The target was a response regulatory domain-containing protein: MDHVDHVMIVDDDREIRALAGNFLKKNGLAVTLAADGRQMRSLLESLSVDLIVLDIMMPGDDGLVLCRELRSGKPRRIPLLLLTARSDDMDRVIGLEMGADDYLVKPFSVIELLARLQALVRREPAGTTRLS

The starting binder was a nanobody, numbered here sequentially along its chain: QVQLQESGGGLVQAGGSLRLSCAASEHTSNISGVGWFRQAPGKEREFVAAIYLAIDEDYYADSVKGRFTISRDNAKRTQYLQMSSLKPEDTAVYYCAARVRKKSPDGSVIKYYWGQGTQVTVSS

The predicted pose of the binder on its target:
């Protein structure tokens, strides 16, 4: 009851970061925003997050490299939701095969984003974290 | 601009084999991934196989694992899809794809290029 799930949103689009970030905050989540892979890496060195939303279509950053980094380094167990474009089936599939937990195709509603994040939070290991 | 040309499609009996080829027209080291997708009539295009060249890892759809093998000859800038134990449900137009990192005035961007497709028909 006293834990607030902390989501990092990694997306180069300022409007998406603001809209999704504000909506998730209104729905009981803590939110950290990163505009690119450099910010993501820097913030993860000093912050603990429970979920990551990663846009793999960002200019400048190879989104599949970032996905691979999140799965092969620290912290490799953070639930990961990929934001993709419909025309980028290769990146979506490779990202899922690299171990991303779910995906969401742009354009998306913030209601759909929240529902998918809530589903990822509910994937806790069986029987070890239940309150008595 | 990368132009991709598939070849090797055709009619084959169930249980048979085919090898698809895809040659790129542009000689660039900026290709970061190559792959194959397929589309049957009335269906959405689906992933078949890919190589992510940055880490030299191969990926396959569950429906083709163990039957199809993707490979690449970097010197020829050509990727191949070796298909074996073919089934009627493998009938589709097969498209090769290339994932290219391009420089632009605003930084690097990822571009996807698609071939025109080659028909594979597996008869029962």
């Amino acid at each position: 009851m006293d834990h607030v799930d902390h989501v990092m949103i990694v997306d180069d689009d300022r409007e998406i970061r603001a809209l999704a970030g504000n909506f998730l905050k209104k729905n009981g989540l803590a939110v950290t925003l990163a505009a690119d892979g450099r910010q993501m890496r820097s913030l993860l060195e000093s912050l603990s997050v429970d979920l990551i939303v990663l846009d793999i279509m960002m200019p400048g950053d190879d989104g599949l490299v970032l996905c691979r980094e999140l799965r092969s380094g620290k912290p490799r167990r953070i639930p990961l939701l990929l934001l993709t474009a419909r025309s980028d089936d290769m990146d979506r599939v490779i990202g899922l095969e690299m171990g991303a937990d779910d995906y969401l195709v742009k354009p998306f509603s913030v209601i759909e984003l929240l529902a998918r994040l809530q589903a990822l939070v509910r994937r806790e290991p069986a029987g070890t974290t239940r309150l008595s | 601009q990368v132009q991709l040309q598939e070849s090797g499609g055709g009619l084959v009996q169930a249980g048979g084999s085919l090898r698809l080829s895809c040659a790129a027209s542009e000689h660039t080291s900026n290709i970061s991934g190559v792959g194959w997708f397929r589309q049957a009539p009335g269906k959405e295009r689906e992933f078949v196989a890919a190589i992510y060249l940055a880490i030299d890892e191969d990926y396959y759809a569950d429906s083709v694992k163990g039957r199809f093998t993707i490979s690449r000859d970097n010197a020829k800038r050509t990727q191949y899809l070796q298909m074996s134990s073919l089934k009627p449900e493998d009938t589709a137009v097969y498209y090769c794809a290339a994932r290219v990192r391009k420089k632009s005035p605003d930084g690097s961007v990822i571009k996807y290029y698609w071939g025109q497709g080659t028909q594979v028909t597996v008869s029962s």

All structures and effects on binding described below were computed predictions, not measurements.

## Variant 1: positions 52, 59 and 108

Mutating the binder's tyrosine 52 to asparagine, tyrosine 59 to arginine and serine 108 to arginine was predicted to leave it far less able to bind. In the starting design, the first reference, CDR2 residue Tyr52 hydrogen-bonded to target Asp62 and lay against Leu64 and Met98, while its CDR2 companion Tyr59 covered target Ile94, Glu97 and Met98. Ser108, in CDR3, made a backbone hydrogen bond with target Gly60. The discarded variant could not be placed reliably, but polar replacements plausibly suited this largely nonpolar surface poorly.

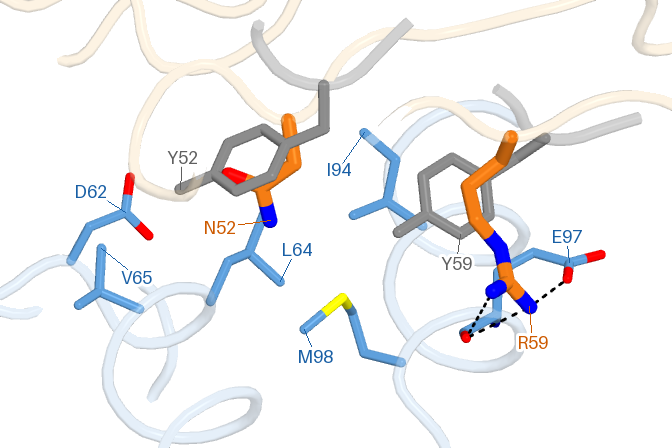
Tyrosine 52 to asparagine and tyrosine 59 to arginine near target Asp62, Leu64, Ile94 and Met98, with old side chains gray, new ones orange and target residues blue. Each close-up shows one of several predicted models, with close polar atoms joined by dashes; some don't hold up in repeat predictions, and the text doesn't count them.

## Variant 2: position 107

Introduced into the reference, glycine 107 to threonine did not appreciably alter predicted binding. The CDR3 glycine had no stable partner, and threonine only grazed target Asp12, Met57 and Pro59. Elsewhere, binder Ile110 gained contact with target Met57 and binder Arg99 lost target Leu64, among other shifts. The reference stood.

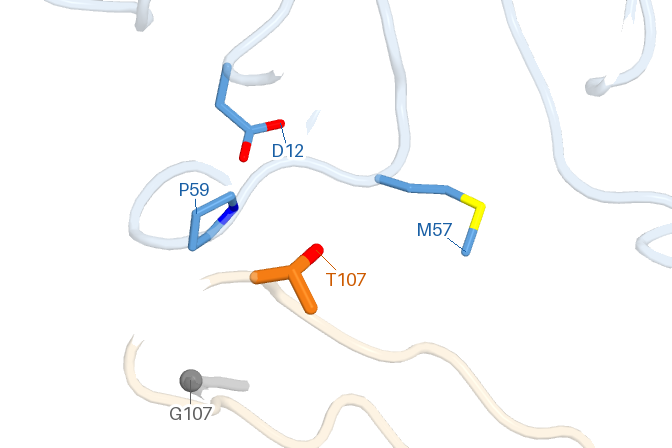
Glycine 107 to threonine beside target Asp12, Met57 and Pro59, with the old binder overlaid on the new pose.

## Variant 3: position 108

Serine 108 to alanine made for an essentially unchanged binder in the prediction. The backbone bond to target Gly60 gave way to glancing contact with Met58 and Pro59, while binder Arg101 gained a hydrogen bond to the backbone of target Asp61. The loop apparently had comparable alternative arrangements, and the mutation was not adopted.

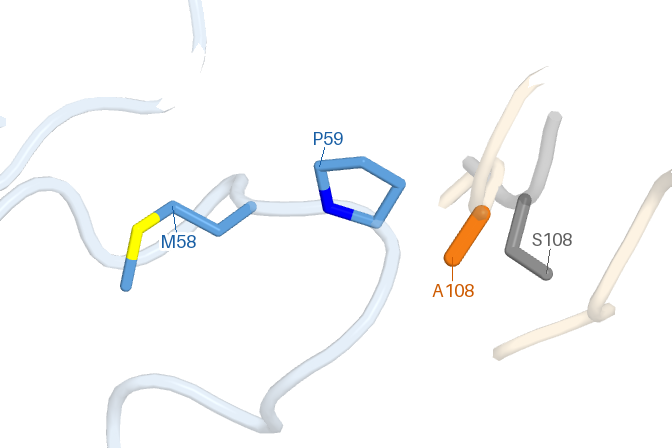
Serine 108 to alanine beside target Met58 and Pro59, with the old binder overlaid on the new pose.

## Variant 4: positions 35, 50 and 59

Given glycine 35 to threonine, alanine 50 to proline and tyrosine 59 to isoleucine, predicted binding dropped. Gly35, in CDR1, had brushed target Met90, while Ala50, in CDR2, and Tyr59 both rested on target Ile94. No dependable pose emerged. Crowding, a backbone strained by proline or loss of the ring could each have contributed, and the set was rejected.

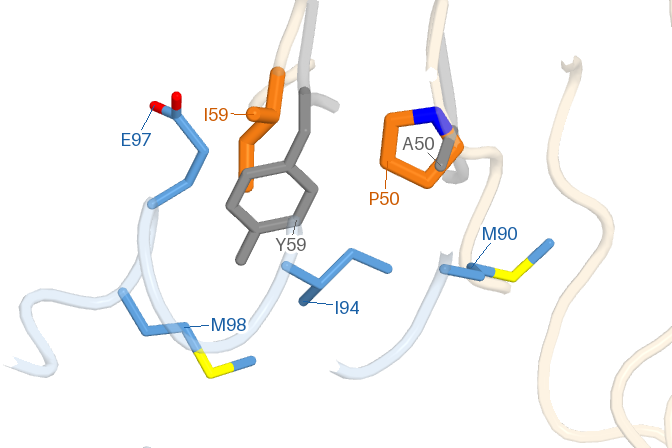
Tyrosine 59 to isoleucine and alanine 50 to proline, overlaid on the earlier pose near target Met90, Ile94, Glu97 and Met98.

## Variant 5: positions 35 and 59

Glycine 35 to alanine with tyrosine 59 to leucine produced much weaker predicted binding, and neither was kept. The binding geometry was again uncertain. Leucine may have been unable to span target Ile94, Glu97 and Met98 as the ring had, although even an added methyl group near target Met90 might have interfered.

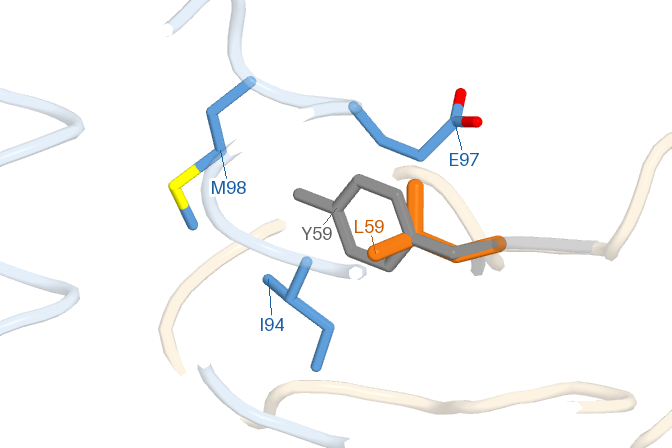
Tyrosine 59 to leucine, overlaid on the earlier pose near target Ile94, Glu97 and Met98.

## Variant 6: position 55

The isoleucine 55 to phenylalanine variant gained predicted affinity and became the reference. Isoleucine at this CDR2 position had packed only against target Arg68, whereas phenylalanine also reached Val65. A broad ring can lie along an arginine side chain while covering a neighbouring nonpolar residue, which probably explained the gain.

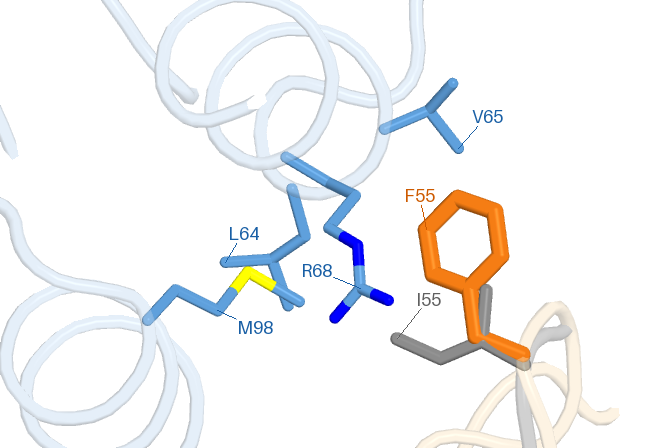
Isoleucine 55 to phenylalanine beside target Leu64, Val65, Arg68 and Met98.

## Variant 7: positions 53, 54 and 108

Together, leucine 53 to isoleucine, alanine 54 to proline and serine 108 to alanine left the binder better able to bind in the model, and all three were carried forward. Neither CDR2 position held a lasting contact before or after. Ser108 had only skimmed target Met58, Pro59 and Gly60 in this reference, whereas Ala108 made the backbone bond to Gly60. Proline may have stiffened CDR2, but no mutation could be credited individually.

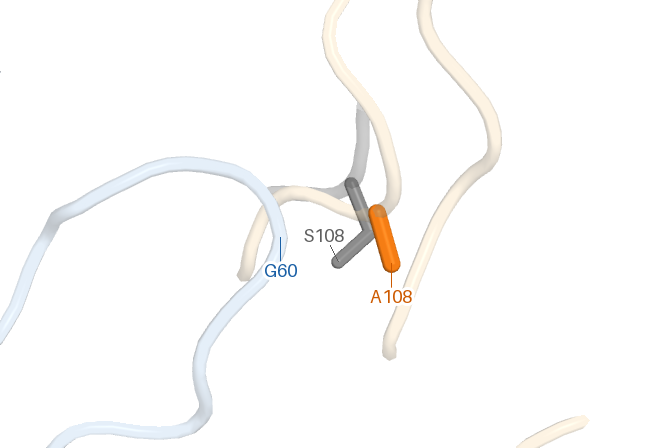
Serine 108 to alanine beside target Gly60.

## Variant 8: positions 32, 55 and 106

Swapped into the reference, serine 32 to phenylalanine, phenylalanine 55 to leucine and aspartate 106 to asparagine severely impaired predicted binding and were discarded. Leu55 retained target Val65 and Arg68 but lost Met98, which Phe55 had by then also reached. Positions 32, in CDR1, and 106, in CDR3, lost faint contacts with target Asp62 and Pro59, respectively. The result fitted a preference for a ring at 55 without isolating it.

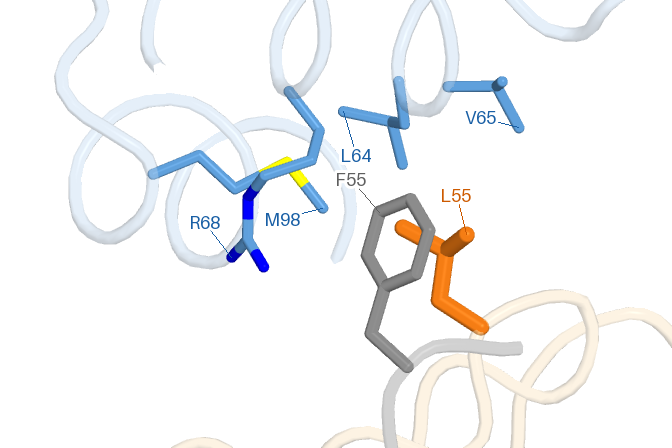
Phenylalanine 55 to leucine beside target Leu64, Val65, Arg68 and Met98.

## Variant 9: positions 52, 108 and 109

Tyrosine 52 to lysine, alanine 108 to glutamine and valine 109 to tyrosine made for a far worse predicted binder, with no trustworthy pose, and were dropped. Lysine could in principle pair with target Asp62, but would poorly replace a ring against Leu64, Val65 and Met98. The larger CDR3 residues might also have disturbed the contacts of Ala108 with target Gly60 and Val109 with target Pro59.

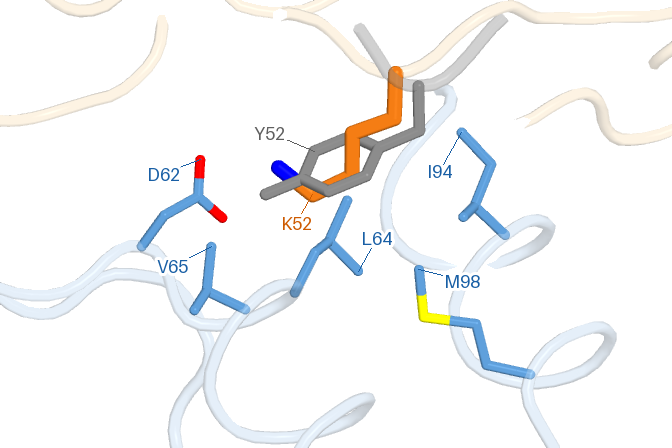
Tyrosine 52 to lysine near target Asp62, Leu64, Val65 and Met98.

## Variant 10: position 57

With glutamate 57 to tyrosine, predicted binding fell. The CDR2 glutamate had formed a salt bridge with target Arg68, and tyrosine found no consistent partner. This single mutation suggested that the position needed complementary charge more than aromatic bulk, and glutamate was retained.

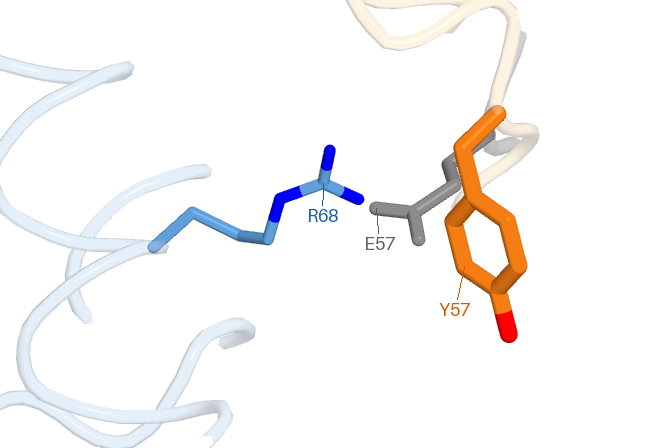
Glutamate 57 to tyrosine near target Arg68.

## Variant 11: positions 52, 59 and 110

Tyrosine 52 to phenylalanine, tyrosine 59 to phenylalanine and isoleucine 110 to arginine produced about the same predicted binding, so the reference stood. Phe52 lost the hydrogen bond to target Asp62 but kept its packing and added Ile94. Phe59 held target Ile94 and Glu97 but lost Met98. In CDR3, Arg110 lay against target Met57 and hydrogen-bonded to its backbone, where isoleucine had made only light contact. The rings seemed to matter more than their hydroxyls, though arginine may have offset a loss.

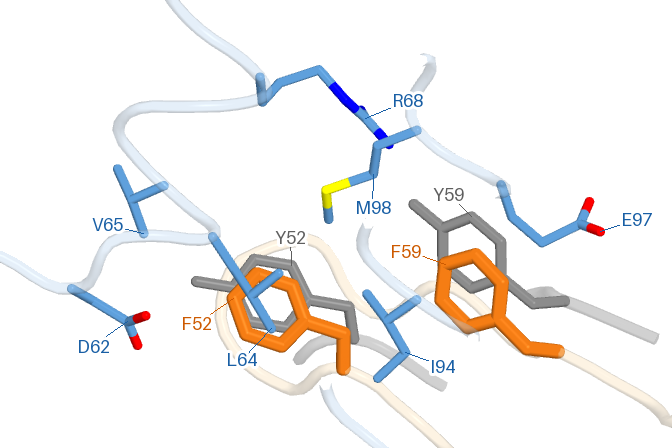
Tyrosines 52 and 59 to phenylalanine beside target Asp62, Leu64, Val65, Ile94, Glu97 and Met98.

## Variant 12: positions 107 and 111

The variant combining glycine 107 to threonine and lysine 111 to asparagine gained predicted affinity and replaced the reference. Thr107 lost glycine's slight contact with target Gly60, but Asn111 settled against target Met57, where lysine had held no steady contact. Binder Arg99 also reached Met57, binder Lys102 formed a salt bridge with target Asp12, and framework Phe47 met target Met90. CDR3 had apparently seated better. Threonine alone had been neutral, which pointed toward asparagine, but that test had used an earlier reference.

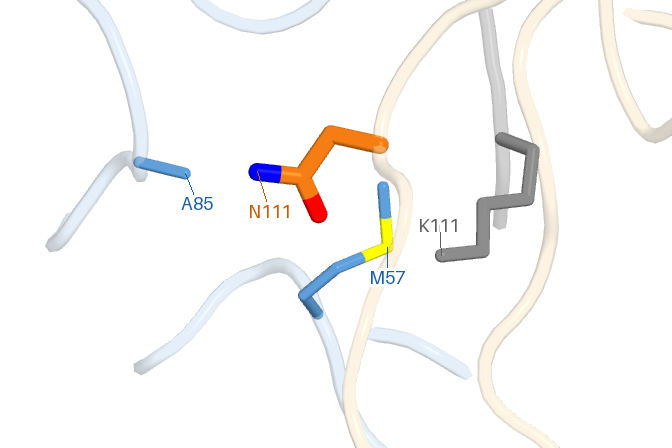
Lysine 111 to asparagine near target Met57 and Ala85.

## Variant 13: position 58

Aspartate 58 to threonine left the binder less able to bind in the prediction and was rejected. Neither residue at this CDR2 position engaged the target consistently, so the contacts did not explain the loss.

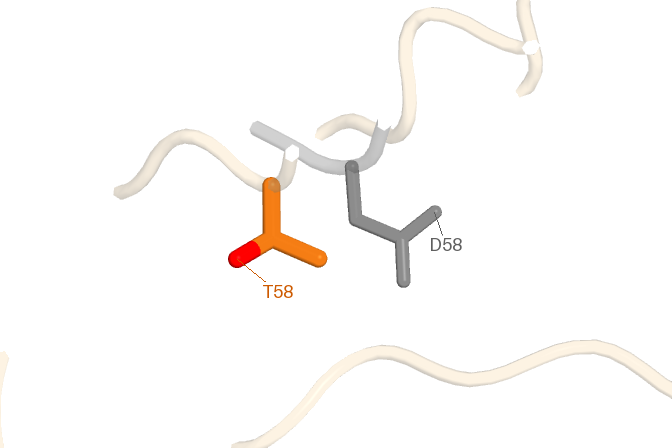
Aspartate 58 to threonine, with no target residue close enough to be drawn.

## Variant 14: positions 30, 33 and 58

Applied together, asparagine 30 to serine, glycine 33 to alanine and aspartate 58 to threonine scarcely altered predicted binding, and none was kept. Positions 30 and 58 made no stable contacts, while Ala33 packed against target Met90, which glycine had only grazed. Binder Tyr52 gained a hydrogen bond to the backbone of target Val65, and binder Tyr112 lost one to that of target Met90. The two CDR1 mutations may have compensated for the cost of Thr58.

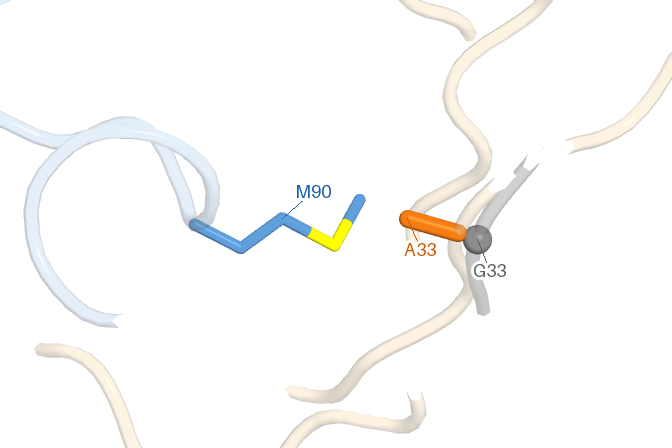
Glycine 33 to alanine beside target Met90.

## Variant 15: positions 50, 55 and 99

Given alanine 50 to valine, phenylalanine 55 to glutamate and arginine 99 to tryptophan, predicted binding dropped steeply, and the reference was kept. Arg99, in CDR3, had formed salt bridges with target Asp62 and Asp91, which tryptophan could not reproduce. Glutamate put charge where a ring had covered target Val65 and Met98, and valine added bulk beside target Met90. Without a credible pose, these remained possible causes only.

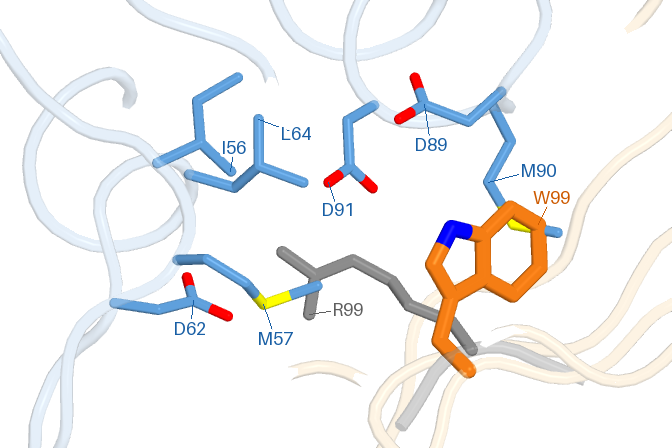
Arginine 99 to tryptophan, overlaid on the earlier pose near target Met57, Asp62, Met90 and Asp91.

## Variant 16: positions 52 and 112

Tyrosine 52 to aspartate with tyrosine 112 to leucine produced far weaker predicted binding and was rejected. Tyr112, in CDR3, had packed against target Asp89 and Met90 and hydrogen-bonded to Asp91 and the backbone of both Met90 and Asp91. Leucine lacks a hydrogen-bonding side chain, and Asp52 might have repelled target Asp62, although the pose was too uncertain to tell.

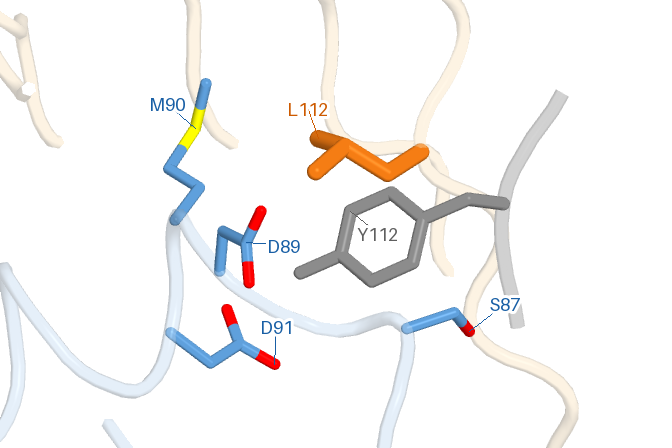
Tyrosine 112 to leucine near target Asp89, Met90 and Asp91.

## What the predictions favored

Variant 12 was the best design overall, predicted to bind far better than the start and with a confidently modelled interface. It carried Ile53, Pro54, Phe55, Thr107, Ala108 and Asn111: QVQLQESGGGLVQAGGSLRLSCAASEHTSNISGVGWFRQAPGKEREFVAAIYIPFDEDYYADSVKGRFTISRDNAKRTQYLQMSSLKPEDTAVYYCAARVRKKSPDTAVINYYWGQGTQVTVSS

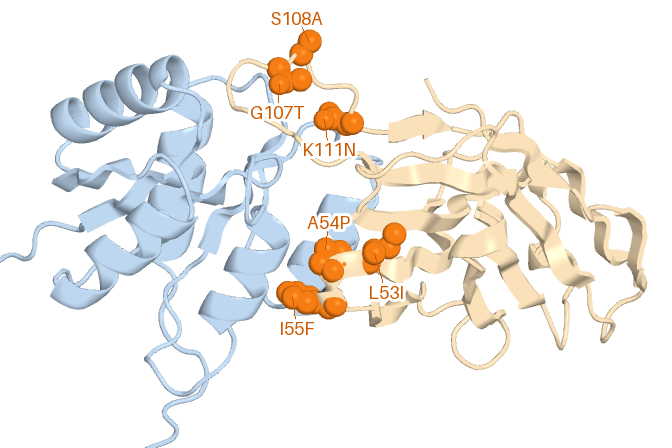
The final complex, with the target pale blue, the binder pale orange and side chains differing from the start as orange spheres.

The predictions favored aromatic rings at binder positions 52, 55 and 59, covering the target's helical surface of Leu64, Val65, Ile94 and Met98. The clearest evidence was for phenylalanine at 55, while either tyrosine or phenylalanine appeared acceptable at 52 and 59. Framework Phe37 and Phe47 and the small Ala50 packed around target Met90.

Around this nonpolar core, the favored design matched charges: binder Glu57 with target Arg68, Arg99 with Asp62 and Asp91, Lys102 with Asp12, and framework Arg45 with Asp88. Binder Tyr112 supplied hydrogen bonds at target Asp91, and Asn111 rested on target Met57.

The models argued against losing the charge at binder position 57 or changing Asp58 to threonine alone. They also disfavored variants that replaced the interface rings with aliphatic or polar residues, enlarged positions 35 or 50, or removed Arg99, although those mutations were tested only in combination.